Engineer: The target is bacterial phosphoheptose isomerase: MPPSFQAQLDASLSVLGALGHQAAQIEAIAARIRDTVLSGHMLLTCGNGGSATDAQHLAEELIGRYRGNRRALPAVALTADSAALTCIANDFGYEAVFARQVEGLGRPGDLLVCFSTSGNSPNIIAALRAARARGVGSIALLGKDGGAARTLADLALVVPATDTARIQEAHLQVLHYICEVVEVAMV

The starting antibody Fv, numbered sequentially along its heavy (HC) and light (LC) chains, is: VH: QVQLVQSGAEVKKPGSSVKVSCKASGYTYKYDELHWVRQAPGQGLEWMGIIFLIDGRAYYNQRFKGRVTITADESTSTAYMELSSLRSEDTAVYYCARDDLFTGVIDYWGQGTLVTVSS VL: DIVMTQTPLSLSVTPGQPASISCRSSQSLLLNNFNSTLHWYLQKPGQSPQLLIYKVSNRFSGVPDRFSGSGSGTDFTLKISRVEAEDVGVYYCMQDLRHSSTFGQGTKLEIK

In silico complex, binder last:
């Protein structure tokens, strides 16, 4: 039998409602991203699968626009250059696909934002460690128990859910909040 | 399972140099950080420096004032610590240590290398 | 350089009693919005150091729950709720903010 839409909706509302208990952390994350891009430092984003689309969504809202007209803000998603991804994966292994881009693109004062529902993906862990080596700050938007990324990142949000889809819905809510915070600072 | 195997004990004269090796066996990760820590007899732990294996950059405890050089050879999975202008107070056990992948902090220690500096 | 100061430098504890070790850094370990990068190690007699607590309060795998860490900024504490004979050794706090590390002087714990 197909699942009830009402049951799925209730699960989404429950997970989103629980984000309120982490409002201070979410606000700190948004402020760090705001301050990074407004100071002219680069935001680098990454993630796998559905979380790759979240990484690209955040980056495009900044370099493009979210709502109003304003200057472009420095952001790039490390999931977007498929030639780089295939080259790195083929020559250095798939775990290196984000880390090698952080190595080449990241400068002190820049910020890496990772989207990962488990927090244990090898290419996310490698990216966080490359960021540390380069003096690039890091933020991880996570789920489940946060995995290894929870303590490796400078700031982390752990959505307390086990279903990847519910976690990614919560990440999108936070992503749009970040965009609102940045938009207000630009007026 | 990570194992760090260090070179054997050395006896050195004041003013000379020592180069201690640390070979990683088993699992090796390019994005790991490798540290050198020493412990003089009956004394506490003293951090000497770190090398980032991703690009070979090293950072040093300023107390050593340029006497320490840390390098790594990726092809042999071996790191080196060289301490120059040895003094009697440099007599210590020298450890290499590597961070745990998930915690990001030192947890894997080599067996230690005793360096004795005597005239 | 960040100086790490431990107190006390020596502790003598009756088995079953609590113990507390303080660690203070010369600079805040919250620079650049990092979580405090303060860790605790135990060196048992004749052994290499072993990790107990990382990033202030996270127990490493296999560490008994009688060990706990707390603190923020410049002041940190390791607590043992009920000391056992196997806890004998020297305890070190360590910071690794940025690209350098510093150990405290060590606190020797003995059973009495």
């Amino acid at each position: 039998m197909p699942p009830s839409f009402q049951a799925q909706l209730d699960a989404s509302l429950s997970v989103l409602g629980a984000l309120g208990h982490q409002a201070a952390q979410i606000e700190a994350i948004a402020a760090r991203i705001r301050d990074t891009v407004l100071s002219g430092h680069m935001l680098l984003t990454c993630g796998n699968g559905g979380s790759a689309t979240d990484a690209q969504h955040l980056a495009e809202e900044l370099i493009g626009r979210y709502r109003g007209n304003r200057r472009a803000l420095p952001a790039v998603a490390l999931t977007a250059d498929s030639a780089a991804l295939t080259c790195i994966a083929n020559d250095f292994g798939y775990e290196a696909v984000f880390a090698r881009q952080v190595e080449g693109l990241g400068r002190p004062g820049d910020l890496l934002v990772c989207f990962s529902t488990s927090g244990n993906s090898p290419n996310i862990i490698a990216a966080l460690r490359a960021a540390r080596a380069r003096g690039v700050g890091s933020i991880a938007l996570l789920g489940k128990d946060g995995g290894a990324a929870r303590t490796l990142a400078d700031l982390a949000l752990v959505v307390p859910a086990t279903d990847t889809a519910r976690i990614q819905e919560a990440h999108l809510q936070v992503l749009h909040y970040i965009c609102e915070v940045v938009e207000v600072a630009m007026v | 399972q990570v194992q760090l195997v260090q070179s054997g004990a050395e006896v050195k004269k004041p003013g000379s140099s020592v180069k201690v090796s640390c070979k990683a066996s088993g699992y090796t990760y390019k994005y790991d950080e490798l540290h050198w820590v020493r412990q003089a007899p009956g004394q506490g732990l003293e951090w000497m420096g770190i090398i980032f294996l991703i690009d070979g950059r090293a950072y040093y405890n300023q107390r050593f004032k340029g006497r320490v050089t840390i390098t790594a050879d990726e092809s042999t999975s071996t790191a080196y610590m060289e301490l120059s202008s040895l003094r009697s107070e440099d007599t210590a056990v020298y450890y290499c240590a590597r961070d745990d992948l998930f915690t990001g902090v030192i947890d894997y220690w080599g067996q230690g290398t005793l360096v004795t500096v005597s005239s | 350089d960040i100086v790490m100061t431990q107190t006390p430098l020596s502790l003598s504890v009756t088995p079953g009693q609590p113990a507390s070790i303080s660690c203070r850094s010369s600079q805040s370990l919250l620079l650049n919005n990092f979580n405090s990068t303060l860790h605790w190690y135990l060196q048992k007699p004749g052994q290499s150091p072993q990790l107990l607590i990382y990033k202030v309060s996270n127990r490493f795998s296999g560490v008994p729950d009688r060990f706990s860490g707390s603190g923020s900024g410049t002041d940190f504490t390791l607590k043992i709720s009920r000391v056992e004979a196997e806890d004998v050794g020297v305890y070190y706090c360590m910071q690794d903010l940025r690209h350098s590390s510093t150990f405290g002087q060590g606190t020797k714990l003995e059973i009495k």

Analyst: All structures and changes in binding described here are predictions, not measurements.

Engineer: What does HC G104I do?

Analyst: HC G104, in CDR-H3, grazes target R129 and L152. With isoleucine, the modelled interaction gets weaker. No reliable pose emerges, so crowding by the branched side chain is only a guess.

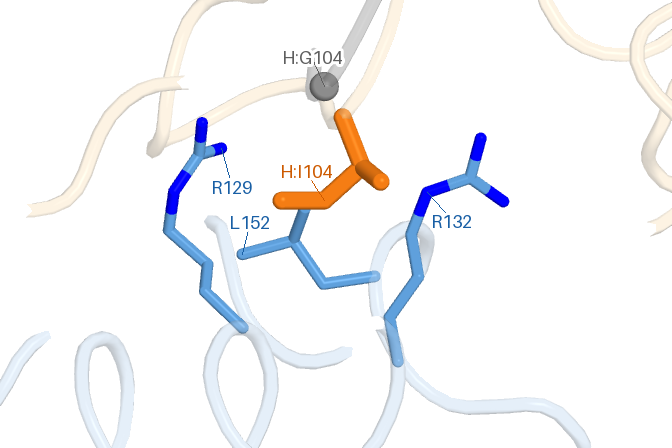
HC G104I near target R129, R132 and L152, with the old residue gray, the new one orange and the target blue. Here and below, any dashes link polar atoms that lie close in one sampled model; only those that persist from model to model count as bonds in the text.

Engineer: And HC D32W/LC R98Y?

Analyst: HC D32 in CDR-H1 forms a salt bridge with target R129, while LC R98 in CDR-L3 brushes target R132. The pair is strongly disfavored by the calculation. Its placement is uncertain, and either aromatic replacement could be responsible.

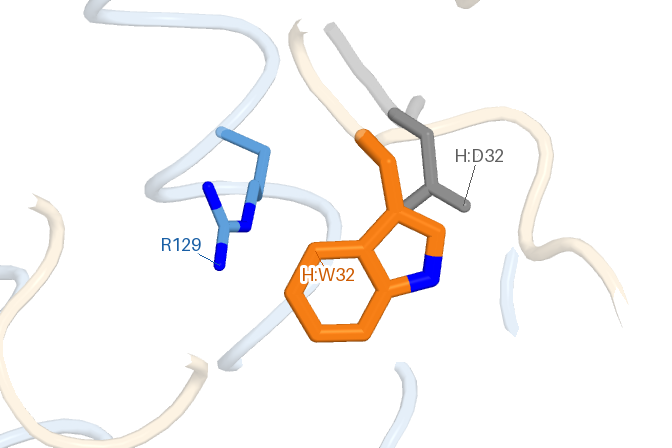
HC D32W beside target R129.

Engineer: What about LC N33S?

Analyst: This CDR-L1 asparagine lightly touches target L155. The mutant is a poorer predicted binder than the starting design. It has no dependable pose, and that faint original contact does not explain the loss.

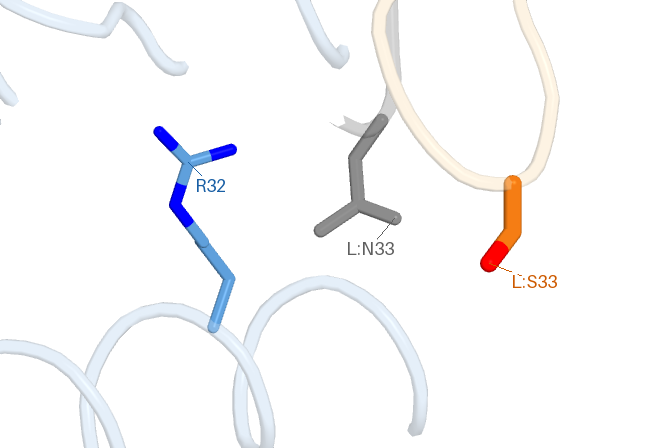
LC N33S with target R32.

Engineer: How does HC R57F/LC Y54Q fare?

Analyst: HC R57 in CDR-H2 sits near the like charge of target R134, and framework residue LC Y54 rests against target T151. The edits are predicted to destabilize the complex greatly, leaving its geometry unclear. Losing tyrosine packing may outweigh any relief of repulsion, but the effects cannot be separated.

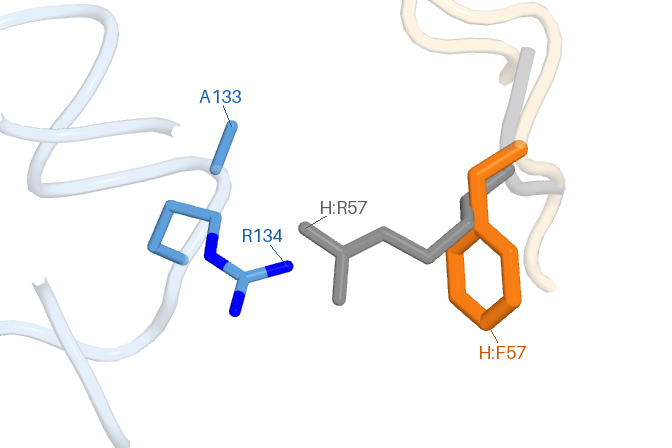
HC R57F near target A133 and R134.

Engineer: What happens with HC F102E?

Analyst: HC F102 in CDR-H3 lies against target A148. This mutant is expected to be a much stronger binder and becomes the best design so far. The glutamate only skims target A148, T151 and L152, which hardly explains the gain. Its negative charge may suit this arginine-rich surface, although it forms no salt bridge.

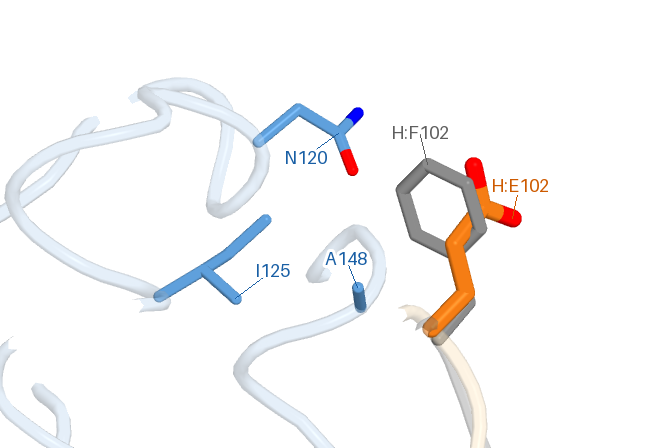
HC F102E with target N120, I125 and A148.

Engineer: With that carried forward, what does LC N32S/D96L do?

Analyst: LC N32 in CDR-L1 leans on target L155, and LC D96 in CDR-L3 has a backbone hydrogen bond with target R132. The modelled interaction gets far weaker. Serine just reaches target R32, and leucine only grazes R132. HC L101 trades its backbone hydrogen bond to target R129 for packing, and LC N58 loses its bond to target R150. This suggests a wider disturbance, attributable to neither edit alone.

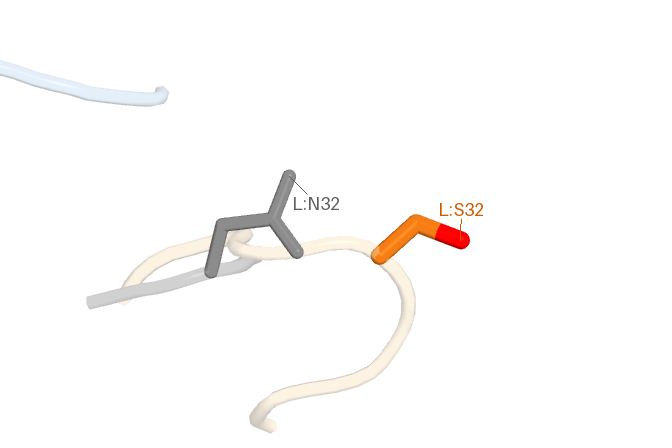
LC N32S, with no target residue close enough to draw.

Engineer: And LC H99Y?

Analyst: This CDR-L3 histidine hydrogen-bonds to the backbone of target R132. Tyrosine makes a much poorer predicted binder, with no trustworthy pose. The longer side chain may not fit the geometry that histidine supports.

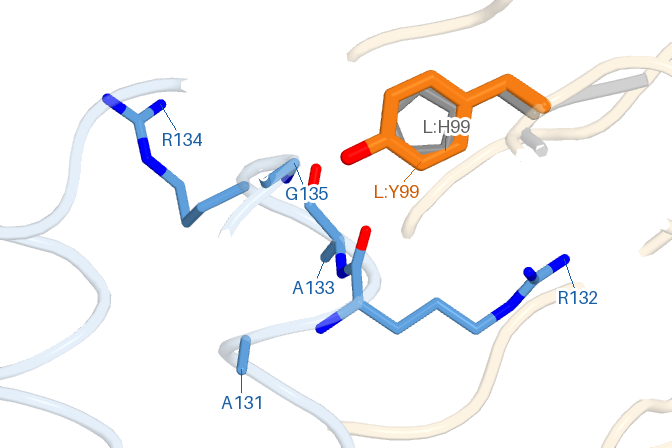
LC H99Y beside target residues A131 through G135.

Engineer: What comes of HC D32Q/LC N32P?

Analyst: HC D32 still has its salt bridge to target R129, and LC N32 its contact with target L155. The pair is predicted to stabilize the complex, so both edits join HC F102E in the best design so far. Glutamine barely reaches R129, and proline has no lasting target contact, so these contacts do not explain the gain. Proline might steady CDR-L1, but neither edit is tested alone.

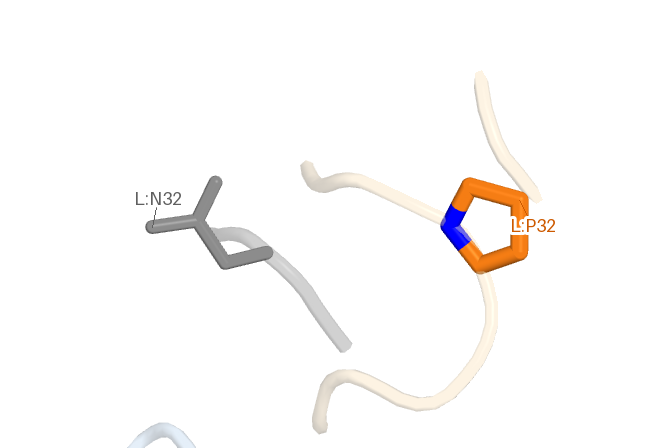
LC N32P, with no target residue near enough to show.

Engineer: From there, what about HC Y29S/LC F34G?

Analyst: HC Y29 in CDR-H1 hydrogen-bonds to target E95 and lies against R129, while LC F34 in CDR-L1 covers target L155. The calculation disfavors this mutant. Neither small replacement keeps a steady contact, and LC N35 loses bonds to target A153 and D154. New contacts, including a salt bridge from HC E33 to target R129, apparently fail to compensate.

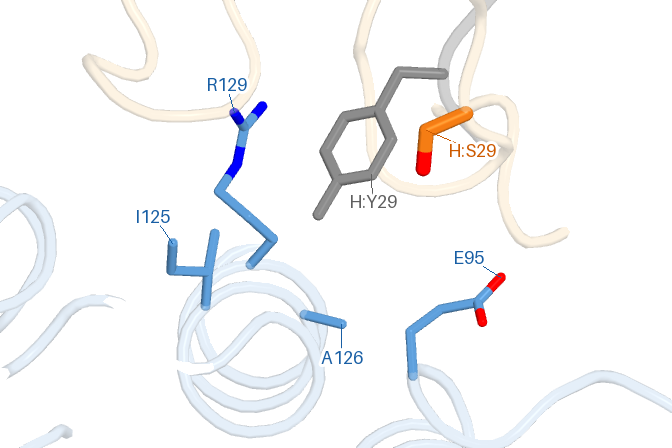
HC Y29S with target E95, I125, A126 and R129.

Engineer: How about HC G104A/LC H99Y?

Analyst: The glycine skims target R129 and L152, and the histidine bonds to the target R132 backbone. A much weaker binder is expected. Alanine keeps the light contacts, and tyrosine bonds to the backbone of target R132, A133 and G135, but LC D96 loses its bond to R132. Since LC H99Y alone is strongly disfavored, it could account for this result.

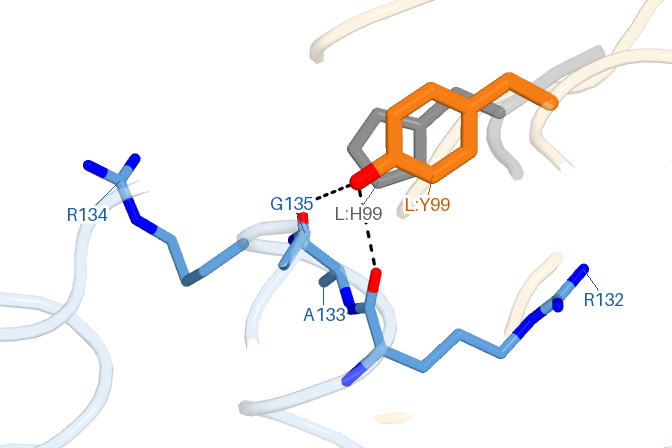
LC H99Y with target R132, A133, R134 and G135.

Engineer: What does HC Y31V/G104L give?

Analyst: HC Y31 in CDR-H1 nestles against target A99, A126 and R129, with a backbone hydrogen bond to R129. HC G104 lightly touches target R129 and L152. The modelled interaction weakens sharply, and no pose is convincing. Valine may leave the helical surface uncovered, leucine may crowd the glycine's site, or both.

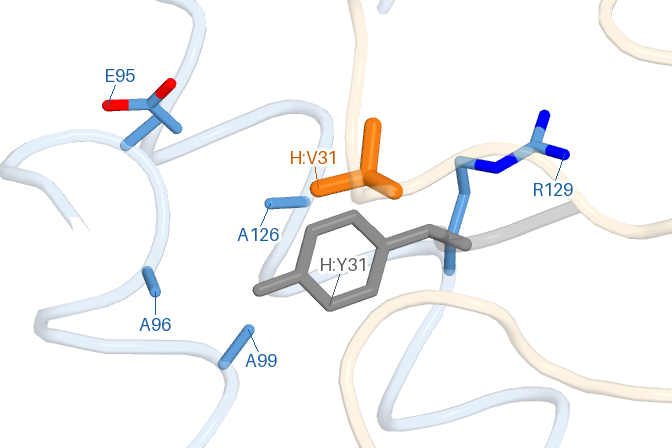
HC Y31V among target E95, A96, A99, A126 and R129.

Engineer: And HC D55N/LC F34G?

Analyst: HC D55 in CDR-H2 brushes target E103 and R134, and LC F34 rests on target L155. This is a far poorer predicted binder than the best design so far. Asparagine grazes target A133 and R134, while glycine makes no steady contact. LC N33 takes up packing against L155, yet LC N35 again loses its bonds to target A153 and D154. That recurrence suggests LC F34 helps position the loop, though its edit is never isolated.

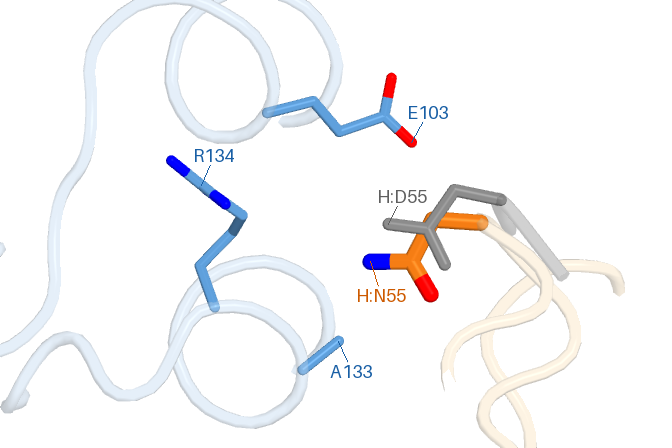
HC D55N near target E103, A133 and R134.

Engineer: What is the effect of LC N35V/H99Y?

Analyst: LC N35 in CDR-L1 hydrogen-bonds to the target backbone at R150, A153 and D154, as LC H99 does at R132. The combination is predicted to be highly destabilizing. Valine, lacking an amide side chain, holds no steady contact. Tyrosine bonds to the backbone of target R132 and G135, but the LC D96 bond disappears again. The tyrosine's known penalty obscures valine's share.

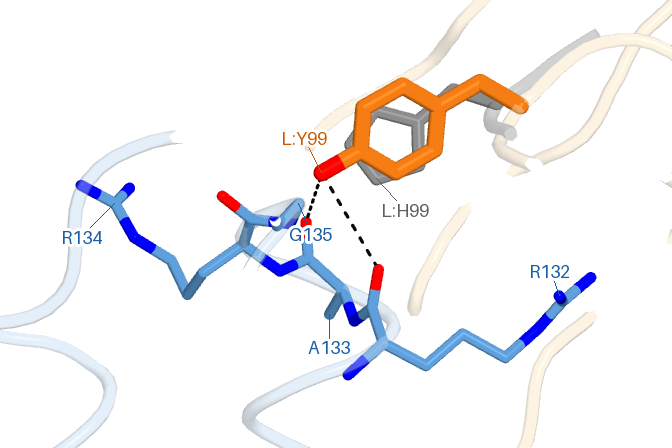
LC H99Y alongside target residues R132 through G135.

Engineer: How does HC I54L compare?

Analyst: This CDR-H2 isoleucine sits against target E103. Predicted binding is essentially unchanged, so isoleucine stays. Leucine contacts both E103 and target A130, suggesting that either aliphatic shape fits.

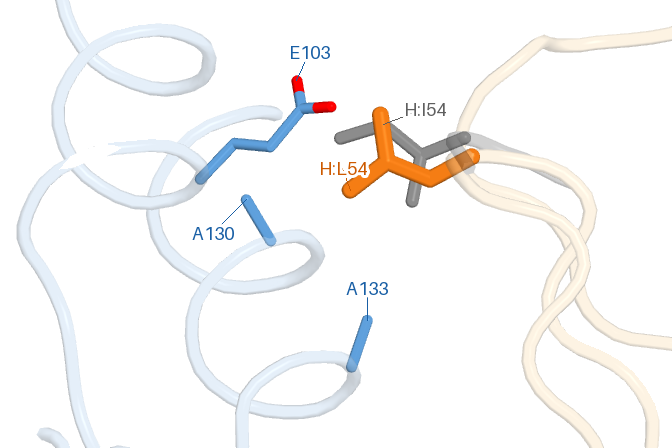
HC I54L with target E103, A130 and A133.

Engineer: And LC H99F?

Analyst: This replaces the histidine bonded to the target R132 backbone. The modelled interaction gets weaker. Phenylalanine lies against target A133 and G135, and LC R98 gains a bond to the G135 backbone. However, the ring cannot replace histidine's hydrogen bond, and LC D96 loses its bond to R132. Histidine's compact, polar ring probably allows both bonds together, which neither larger ring achieves.

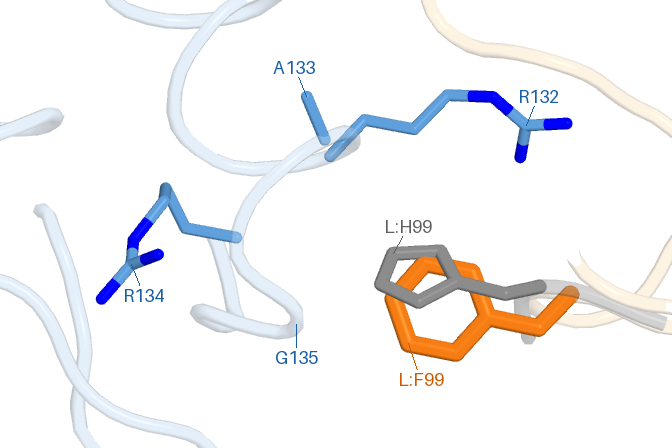
LC H99F near target R132, A133, R134 and G135.

Engineer: Which design is best overall?

Analyst: HC D32Q/F102E with LC N32P is a far better predicted binder than the start, with moderate confidence in its modelled interface: VH: QVQLVQSGAEVKKPGSSVKVSCKASGYTYKYQELHWVRQAPGQGLEWMGIIFLIDGRAYYNQRFKGRVTITADESTSTAYMELSSLRSEDTAVYYCARDDLETGVIDYWGQGTLVTVSS VL: DIVMTQTPLSLSVTPGQPASISCRSSQSLLLPNFNSTLHWYLQKPGQSPQLLIYKVSNRFSGVPDRFSGSGSGTDFTLKISRVEAEDVGVYYCMQDLRHSSTFGQGTKLEIK

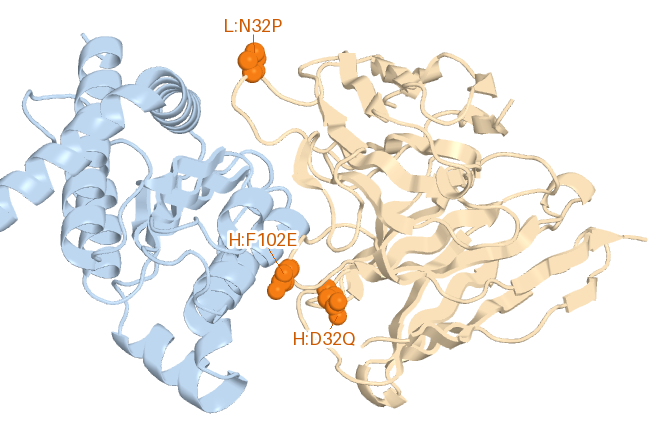
The whole final complex, with the target pale blue, the binder pale orange and side chains that differ from the start as orange spheres.

Engineer: What does this target want from a binder?

Analyst: The predictions favor a design with acidic HC D99 and E33 paired with target R129 and R132, respectively, though neither binder position is varied. Aromatics at HC Y29, Y31 and F52 and LC F34 and Y54 supply packing. Compact polar side chains at LC N35 and H99 bond to the target backbone, alongside the LC D96 backbone bond to R132. Much of this rests on contacts and paired edits.

The clearest single preferences are glutamate over phenylalanine at HC 102 and histidine over tyrosine or phenylalanine at LC 99. Asparagine is preferred to serine at LC 33, and HC 54 accepts isoleucine or leucine. The HC D32 salt bridge is dispensable when glutamine comes with LC N32P. The calculations argue against adding bulk at HC G104, stripping away the contacting aromatics tested in pairs, or assuming that extra contacts mean stronger predicted binding.